Fitting a nanobody to a helical patch on a SnoaL-like protein

A binder for this site had to cover leucines and alanines while also accommodating the aspartates, lysines and exposed backbone around them. The patch, mostly helical, belongs to a SnoaL-like protein from Alcaligenaceae, and the binder was a nanobody of 112 residues.

Target sequence: MSESVSPQERYKMIARWFEQLTLKSLDTIDTIYSPSAAFSDPFNDVVGIDRVKAVYAHMFATLDNPRFVLDRILTEDMSAFVLWTFEFQLSGQSHRIAGVTHFELDDHGLVTLHRDYWDAAKQVYEKVPLLGPVLRWLRKRMSA

Starting nanobody: EVQLVESGGGLVQAGGSLRLSCVASGIKFSKNNGAWYRQPPGNERDWVATIRGDLTSSADSVKGRFTVSRDNAKNTLYLQMNSLEPEDTATYYCWDTKNDIWGQGTLVTVSS

A model of the two together, with the target as the first chain:
Amino acid sequence: MSESVSPQERYKMIARWFEQLTLKSLDTIDTIYSPSAAFSDPFNDVVGIDRVKAVYAHMFATLDNPRFVLDRILTEDMSAFVLWTFEFQLSGQSHRIAGVTHFELDDHGLVTLHRDYWDAAKQVYEKVPLLGPVLRWLRKRMSA
Amino acid sequence: EVQLVESGGGLVQAGGSLRLSCVASGIKFSKNNGAWYRQPPGNERDWVATIRGDLTSSADSVKGRFTVSRDNAKNTLYLQMNSLEPEDTATYYCWDTKNDIWGQGTLVTVSS
């Protein structure tokens, strides 16, 4: 990343990439993530850009109309916390998950750490009447 | 029942090409999303490429060399593999996302 771009401006560029994300635009993931990036969320814990790309490819393969709405970006030097809402449809039903992502950038402005935080218990339990089989099915569907 | 059958694997020299096929029964790829994964010997299964509608994406390690496509009339998912390298040696699997069904795999061996 050029030294002329501030981390705050870089995170705005990253946010736009996520808000415009499609299966095709994943081809540009190397403009966002370091080759050795670490990625974790409630369903995935992977290292390496191909495995990160696989997480997003899996999302587009298993969910209908998945999209991120970024609510707020809080930046401190090379670190950021991004508040978002993730919307999607599954089996004809609309779903919404609110969460936060912790990002870290390297000196080139590439993401080296992506860690998602969201309340799986509250947001899953309240939207699903049968816990065991549905939770296992959803976890399997969301895992890459 | 839903079944996926991969074919087209084999032994090929580095720089060569292969086209893998995945024929489905019990489902229609035109209504489902498809993906290719591979498992190198002694390693975990890795994502290779995904197709949804007219959109595709592939792992950066194979981008520009591998192309996923679909023939709805034949209910078949394809993986065109060009400029093969020894690191592409793996068992290649077709995956149907809706039913979470995997094929049995087809072995690709790339010799140096």

Every structure here was predicted, and every verdict on binding was computed from those structures rather than measured. Residues are numbered sequentially along each chain, not by an antibody scheme.

At the start, the binder's CDR2 loop laid T50, L55 and S57 against target L23, while its R52 paired with target D64. Binder N33 in CDR1 and T97 in CDR3 met target A61, and binder W95 rested on target H58 and T62. The framework contributed too, with W47 covering target K53, A54 and A57. Each trial made one or more swaps in the running best and was compared with it.

Trial 1 modeled T97→W in the binder's CDR3, and it appeared to impair binding. Threonine had rested on target A61 and hydrogen-bonded to its backbone. The variant could not be placed reliably on the target, so its contacts were unknown, but an indole ring may have been too large for that spot.

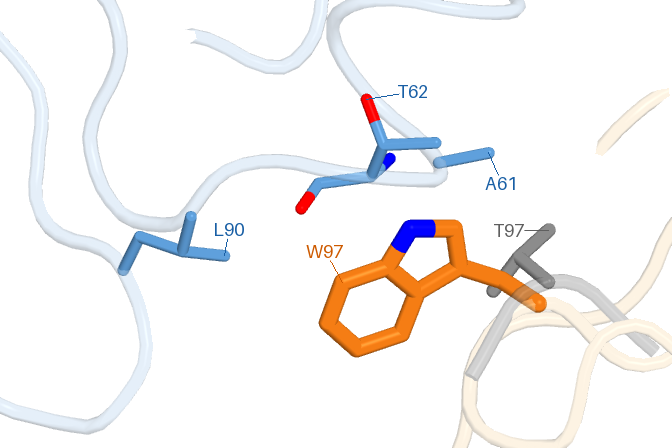
T97→W near target A61, T62 and L90, with the old side chain gray, the new one orange and the target's residues blue. The close-ups each come from a single predicted structure, whose polar contacts are dashed; the discussion ignores those that don't recur across predictions.

In trial 2, the prediction was that S57→F in CDR2 weakened binding. Serine had sat against target L23 and L26, which might seem natural partners for phenylalanine. No trustworthy complex emerged, however, perhaps because the rigid ring could not fit beside them.

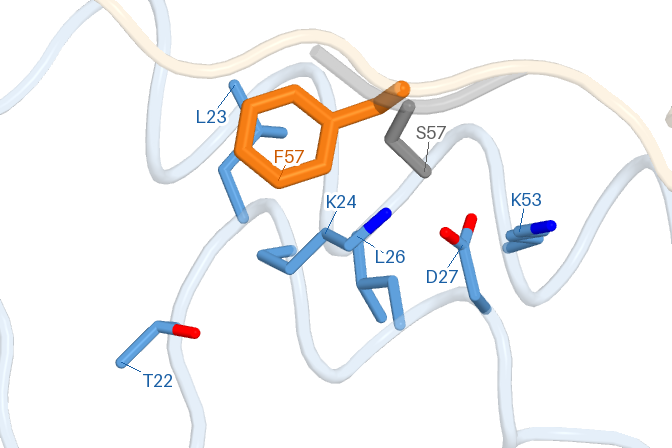
S57→F laid onto the earlier design's pose, with target residues including L23, L26, D27 and K53.

Trial 3 put T56→A into CDR2, a swap predicted to strengthen binding. Threonine had only grazed target L23 and K24, and alanine grazed those and target D27. Such faint contacts did not explain the gain. A56 was carried forward in the new running best.

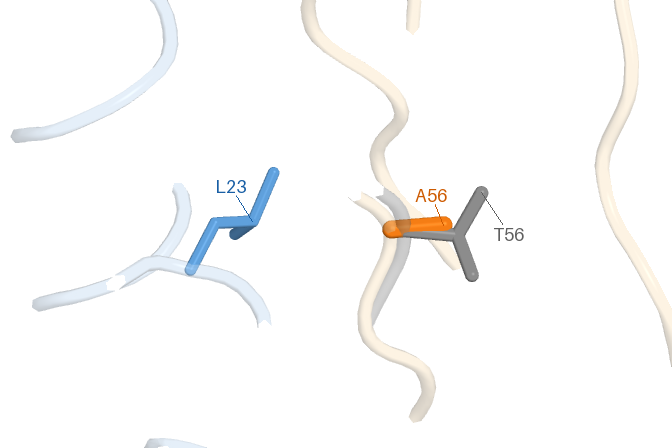
T56→A beside target L23.

The computed consequence of I51→S in trial 4 was weakened binding. This CDR2 isoleucine had hardly reached target L23, yet with serine the binder's placement became uncertain. Isoleucine at this position often points into a nanobody's core, so the swap may have removed support from the loop.

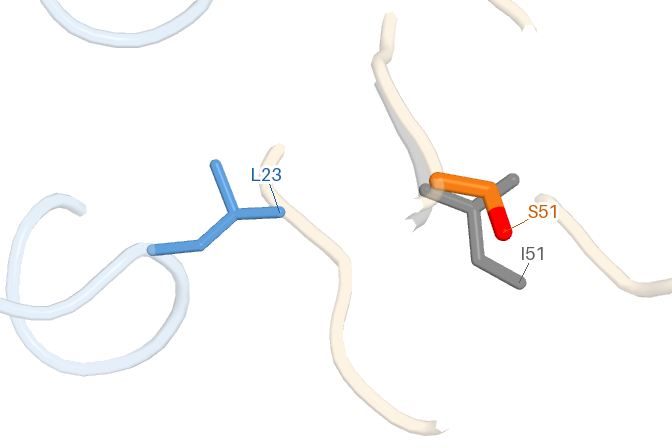
I51→S with target L23.

Upon R52→L and S58→D in trial 5, the complex was predicted to form far less readily. In CDR2, R52 had made a salt bridge with target D64 and hydrogen bonds to the backbone of target F60 and L63, while the backbone of binder S58 had bonded to target K53. No dependable arrangement was found for the variant. Leucine cannot supply arginine's polar bonds, though the added aspartate may have shared the blame.

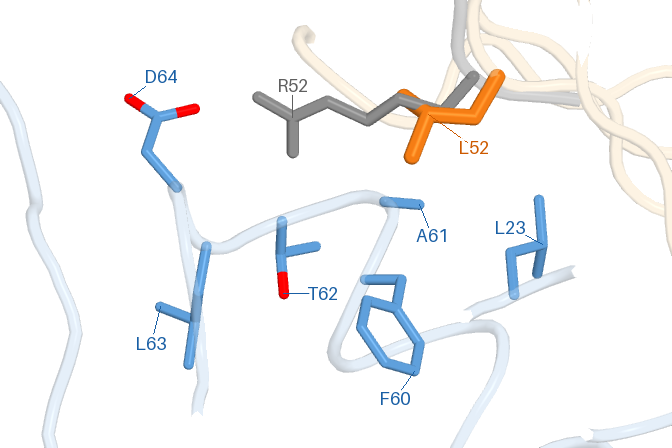
R52→L among target L23, F60, A61, T62, L63 and D64.

For trial 6, the model said that A56→M and T97→Q greatly weakened the interface. Binder A56 had lain at the fringe, near target L23, K24 and D27, whereas T97 had sat directly on target A61. Both swaps lengthened a side chain, so crowding was plausible, but the predicted complex was too uncertain to show where.

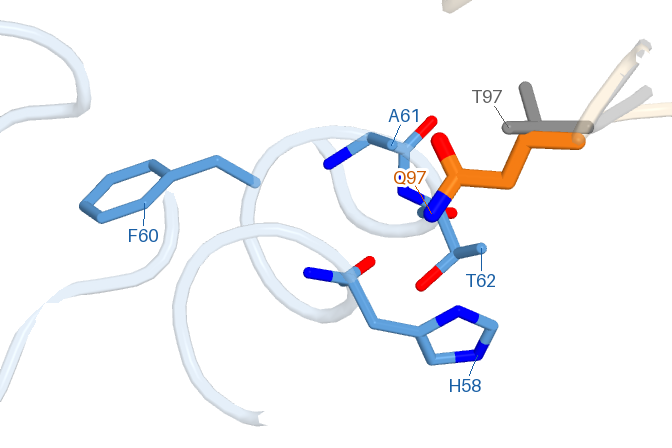
T97→Q laid onto the earlier design's pose, near target H58, F60, A61 and T62.

Trial 7 modeled R52→F alone, which appeared to impair binding severely and left no credible docking arrangement. Phenylalanine has neither a charge for target D64 nor side-chain donors for the backbone of target F60 and L63. This suggested that bulk alone could not do arginine's job.

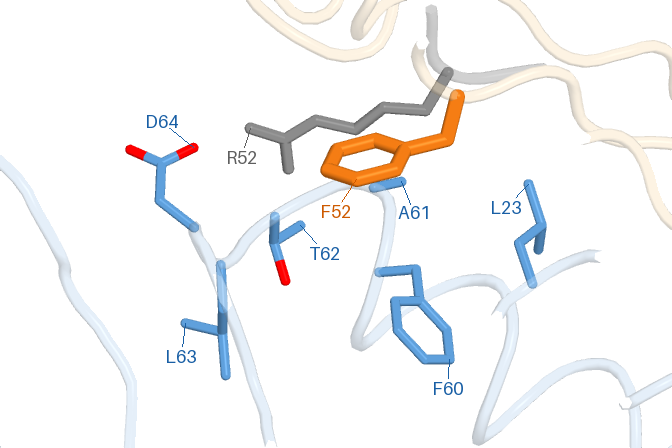
R52→F with target L23 and the stretch from F60 to D64.

In trial 8, the expectation from the model was that T50→I with W95→N weakened binding greatly. In the running best, binder T50 only brushed target L23, A57 and A61, while W95 in CDR3 lay against target H58. The variant's contacts could not be established. Losing the broad aromatic face was one possible cost, and enlarging position 50 was another.

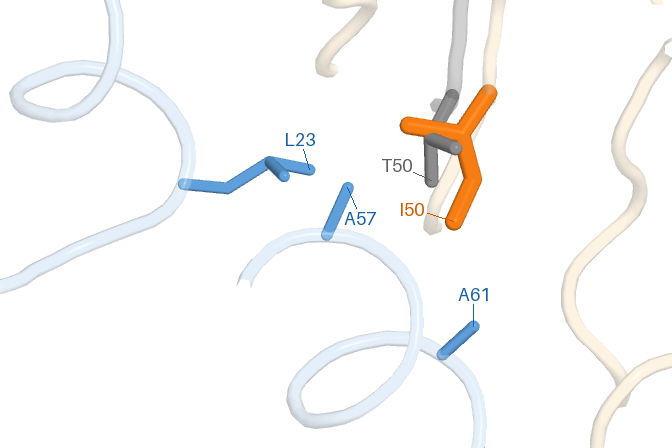
T50→I near target L23, A57 and A61.

Trial 9 put T50→F into the binder, with much weaker binding predicted. Threonine's light contact with target L23, A57 and A61 could have suggested a hydrophobic gap waiting to be filled. With phenylalanine the binder found no convincing seat, so any gap was probably too small for a ring.

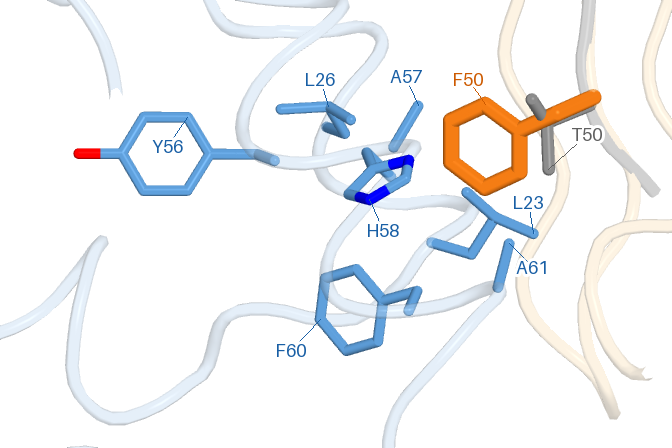
T50→F laid onto the earlier design's pose, with target residues including L23, A57, F60 and A61.

The predicted consequence of N33→G and T50→I in trial 10 was sharply weakened binding. Glycine removed the CDR1 side chain that had hydrogen-bonded to the backbone of target A61, and isoleucine added bulk near target L23, A57 and A61. The new geometry was unresolved and neither swap was isolated, but every variant with a larger residue at binder position 50 had fared badly.

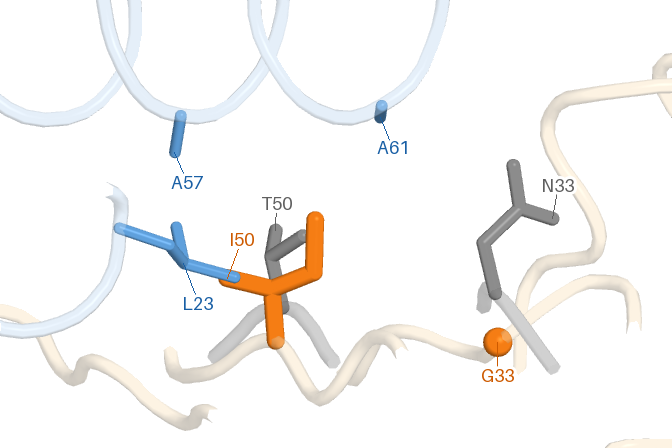
T50→I and N33→G with target L23, A57 and A61.

Upon S57→A and T97→A in trial 11, the complex was predicted to form far more readily. Binder position 57 gave up a hydrogen bond to target D27 but stayed against target L23. Position 97 lost its bond to the backbone of target A61 but still rested on that residue, and binder W95 gained contact with target T62.

A buried hydroxyl must repay the cost of leaving water, and these may not have done so. Smaller side chains may also have allowed a closer fit. The credit belonged to the pair, and both alanines joined A56 in the running best.

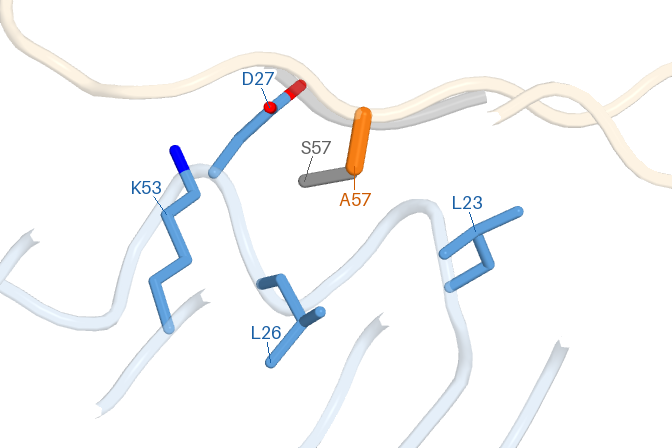
S57→A among target L23, L26, D27 and K53.

For trial 12, the model said that A56→L and W95→L weakened the interface. Binder L56 merely skimmed target L23, much as alanine had. W95 had covered target H58, A61 and T62, whereas L95 kept no consistent contact. That loss seemed the likelier cause, and a new salt bridge from binder K98 to target D64 did not rescue the design.

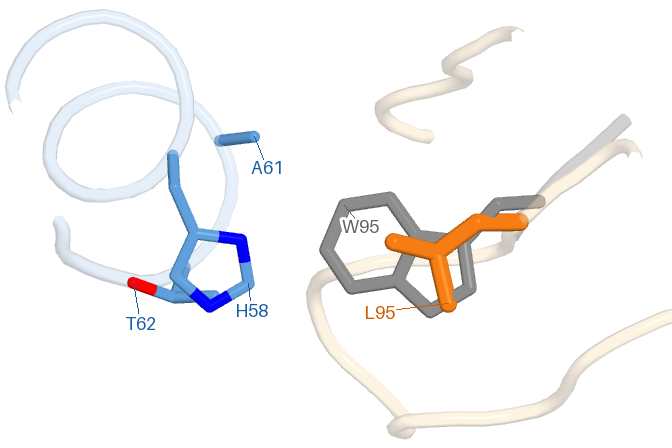
W95→L facing target H58, A61 and T62.

Trial 13 modeled I51→E and S58→T in CDR2, and together they appeared to impair binding. Position 51 remained at the very edge of target L23, and position 58 kept its backbone hydrogen bond to target K53, so the contacts offered no explanation. A charge at a possibly inward-facing position may have unsettled the loop.

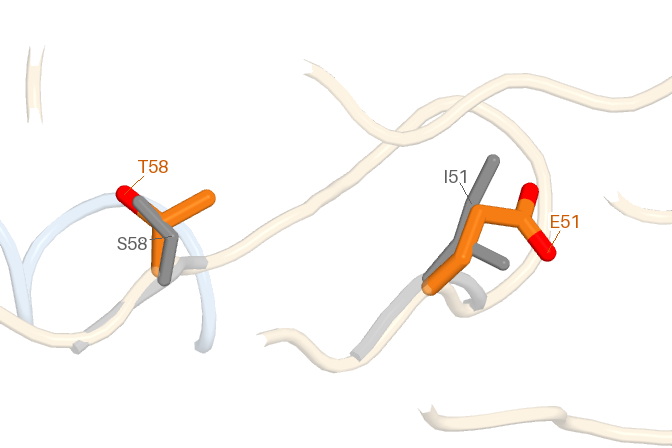
The binder's S58→T and I51→E, with no target residue close enough to draw.

In trial 14, the prediction was that R52→K with A57→L left binding about unchanged. Lysine lay against target F60 and kept the bond to its backbone, but lost the links to target L63 and D64. Binder L57 reached beyond target L23 to L26, D27 and K53.

Elsewhere, binder K63 gained a salt bridge with target D27, binder L55 lost its packing against target L23, and binder D60 no longer sat close to the like charge of target D30. Gains and losses may have cancelled, and neither swap was kept.

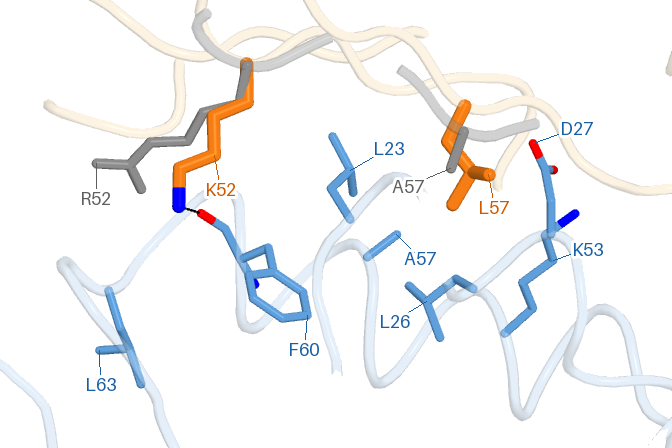
The binder's R52→K and A57→L, with target residues including L23, L26, D27, K53, F60 and L63.

Trial 15 put N33→G and L55→E into the binder, a pair predicted to strengthen binding. Glycine lost the hydrogen bond to target A61 and scarcely touched it, while binder R52 gained packing there and a bond to its backbone, and binder A97 reached target T62. L55 had simply leaned on target L23. Glutamate lay against target L23 and K24, hydrogen-bonding to their backbone and to target T22.

Those target residues sit where a helix begins, and free backbone NH groups at such a spot suit a carboxylate. That offered a plausible reason for the gain, although neither swap was tested alone. Both were kept.

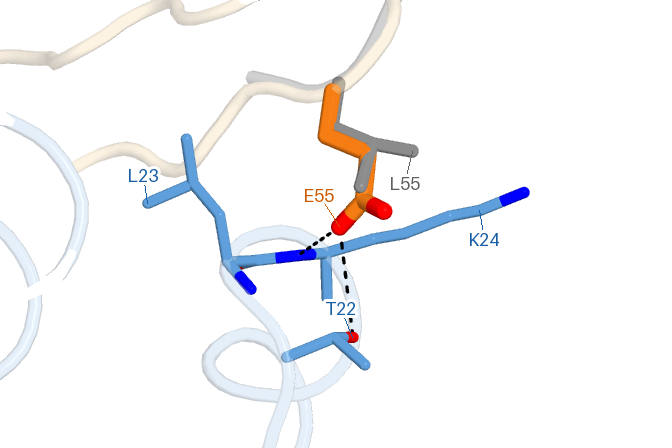
L55→E beside target T22, L23 and K24.

The overall best design thus carried N33→G, L55→E, T56→A, S57→A and T97→A. It was predicted to bind far better than the start, and its interface was modeled with confidence.

Final nanobody: EVQLVESGGGLVQAGGSLRLSCVASGIKFSKNGGAWYRQPPGNERDWVATIRGDEAASADSVKGRFTVSRDNAKNTLYLQMNSLEPEDTATYYCWDAKNDIWGQGTLVTVSS

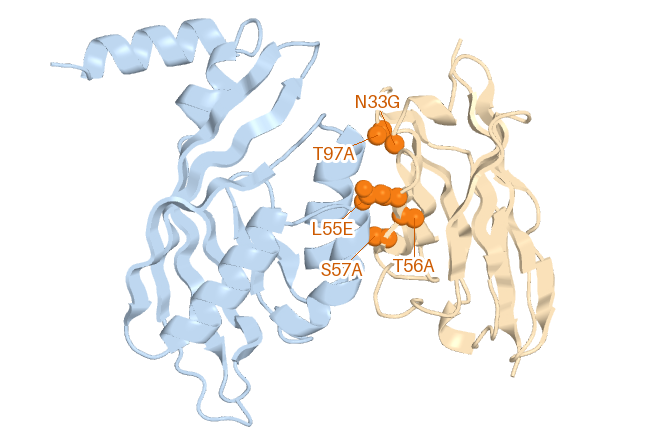
The whole final complex, with the target pale blue, the binder pale orange and the side chains that differ from the start as orange spheres.

For this target, the predictions favored polar anchors in CDR2. One was a positive hydrogen-bond donor at binder position 52, where arginine reached target D64 and the nearby backbone. The other was glutamate at 55, facing the helix start at target L23 and tested only alongside glycine at 33. Broad packing came from binder W95 over target H58, A61 and T62. The framework, never varied, supplied W47 over target K53, A54 and A57, salt bridges from D46 and D60 to target R51 and K53, and hydrogen bonds from S61 to target D50.

Between those anchors, the predictions favored small side chains: threonine at binder position 50 and alanine at 56, 57 and 97, although leucine at 57 was tolerated alongside lysine at 52. They argued against aromatic rings at 50, 57 or 97, hydrophobic replacements for R52, polar replacements for I51, and designs that shrank W95.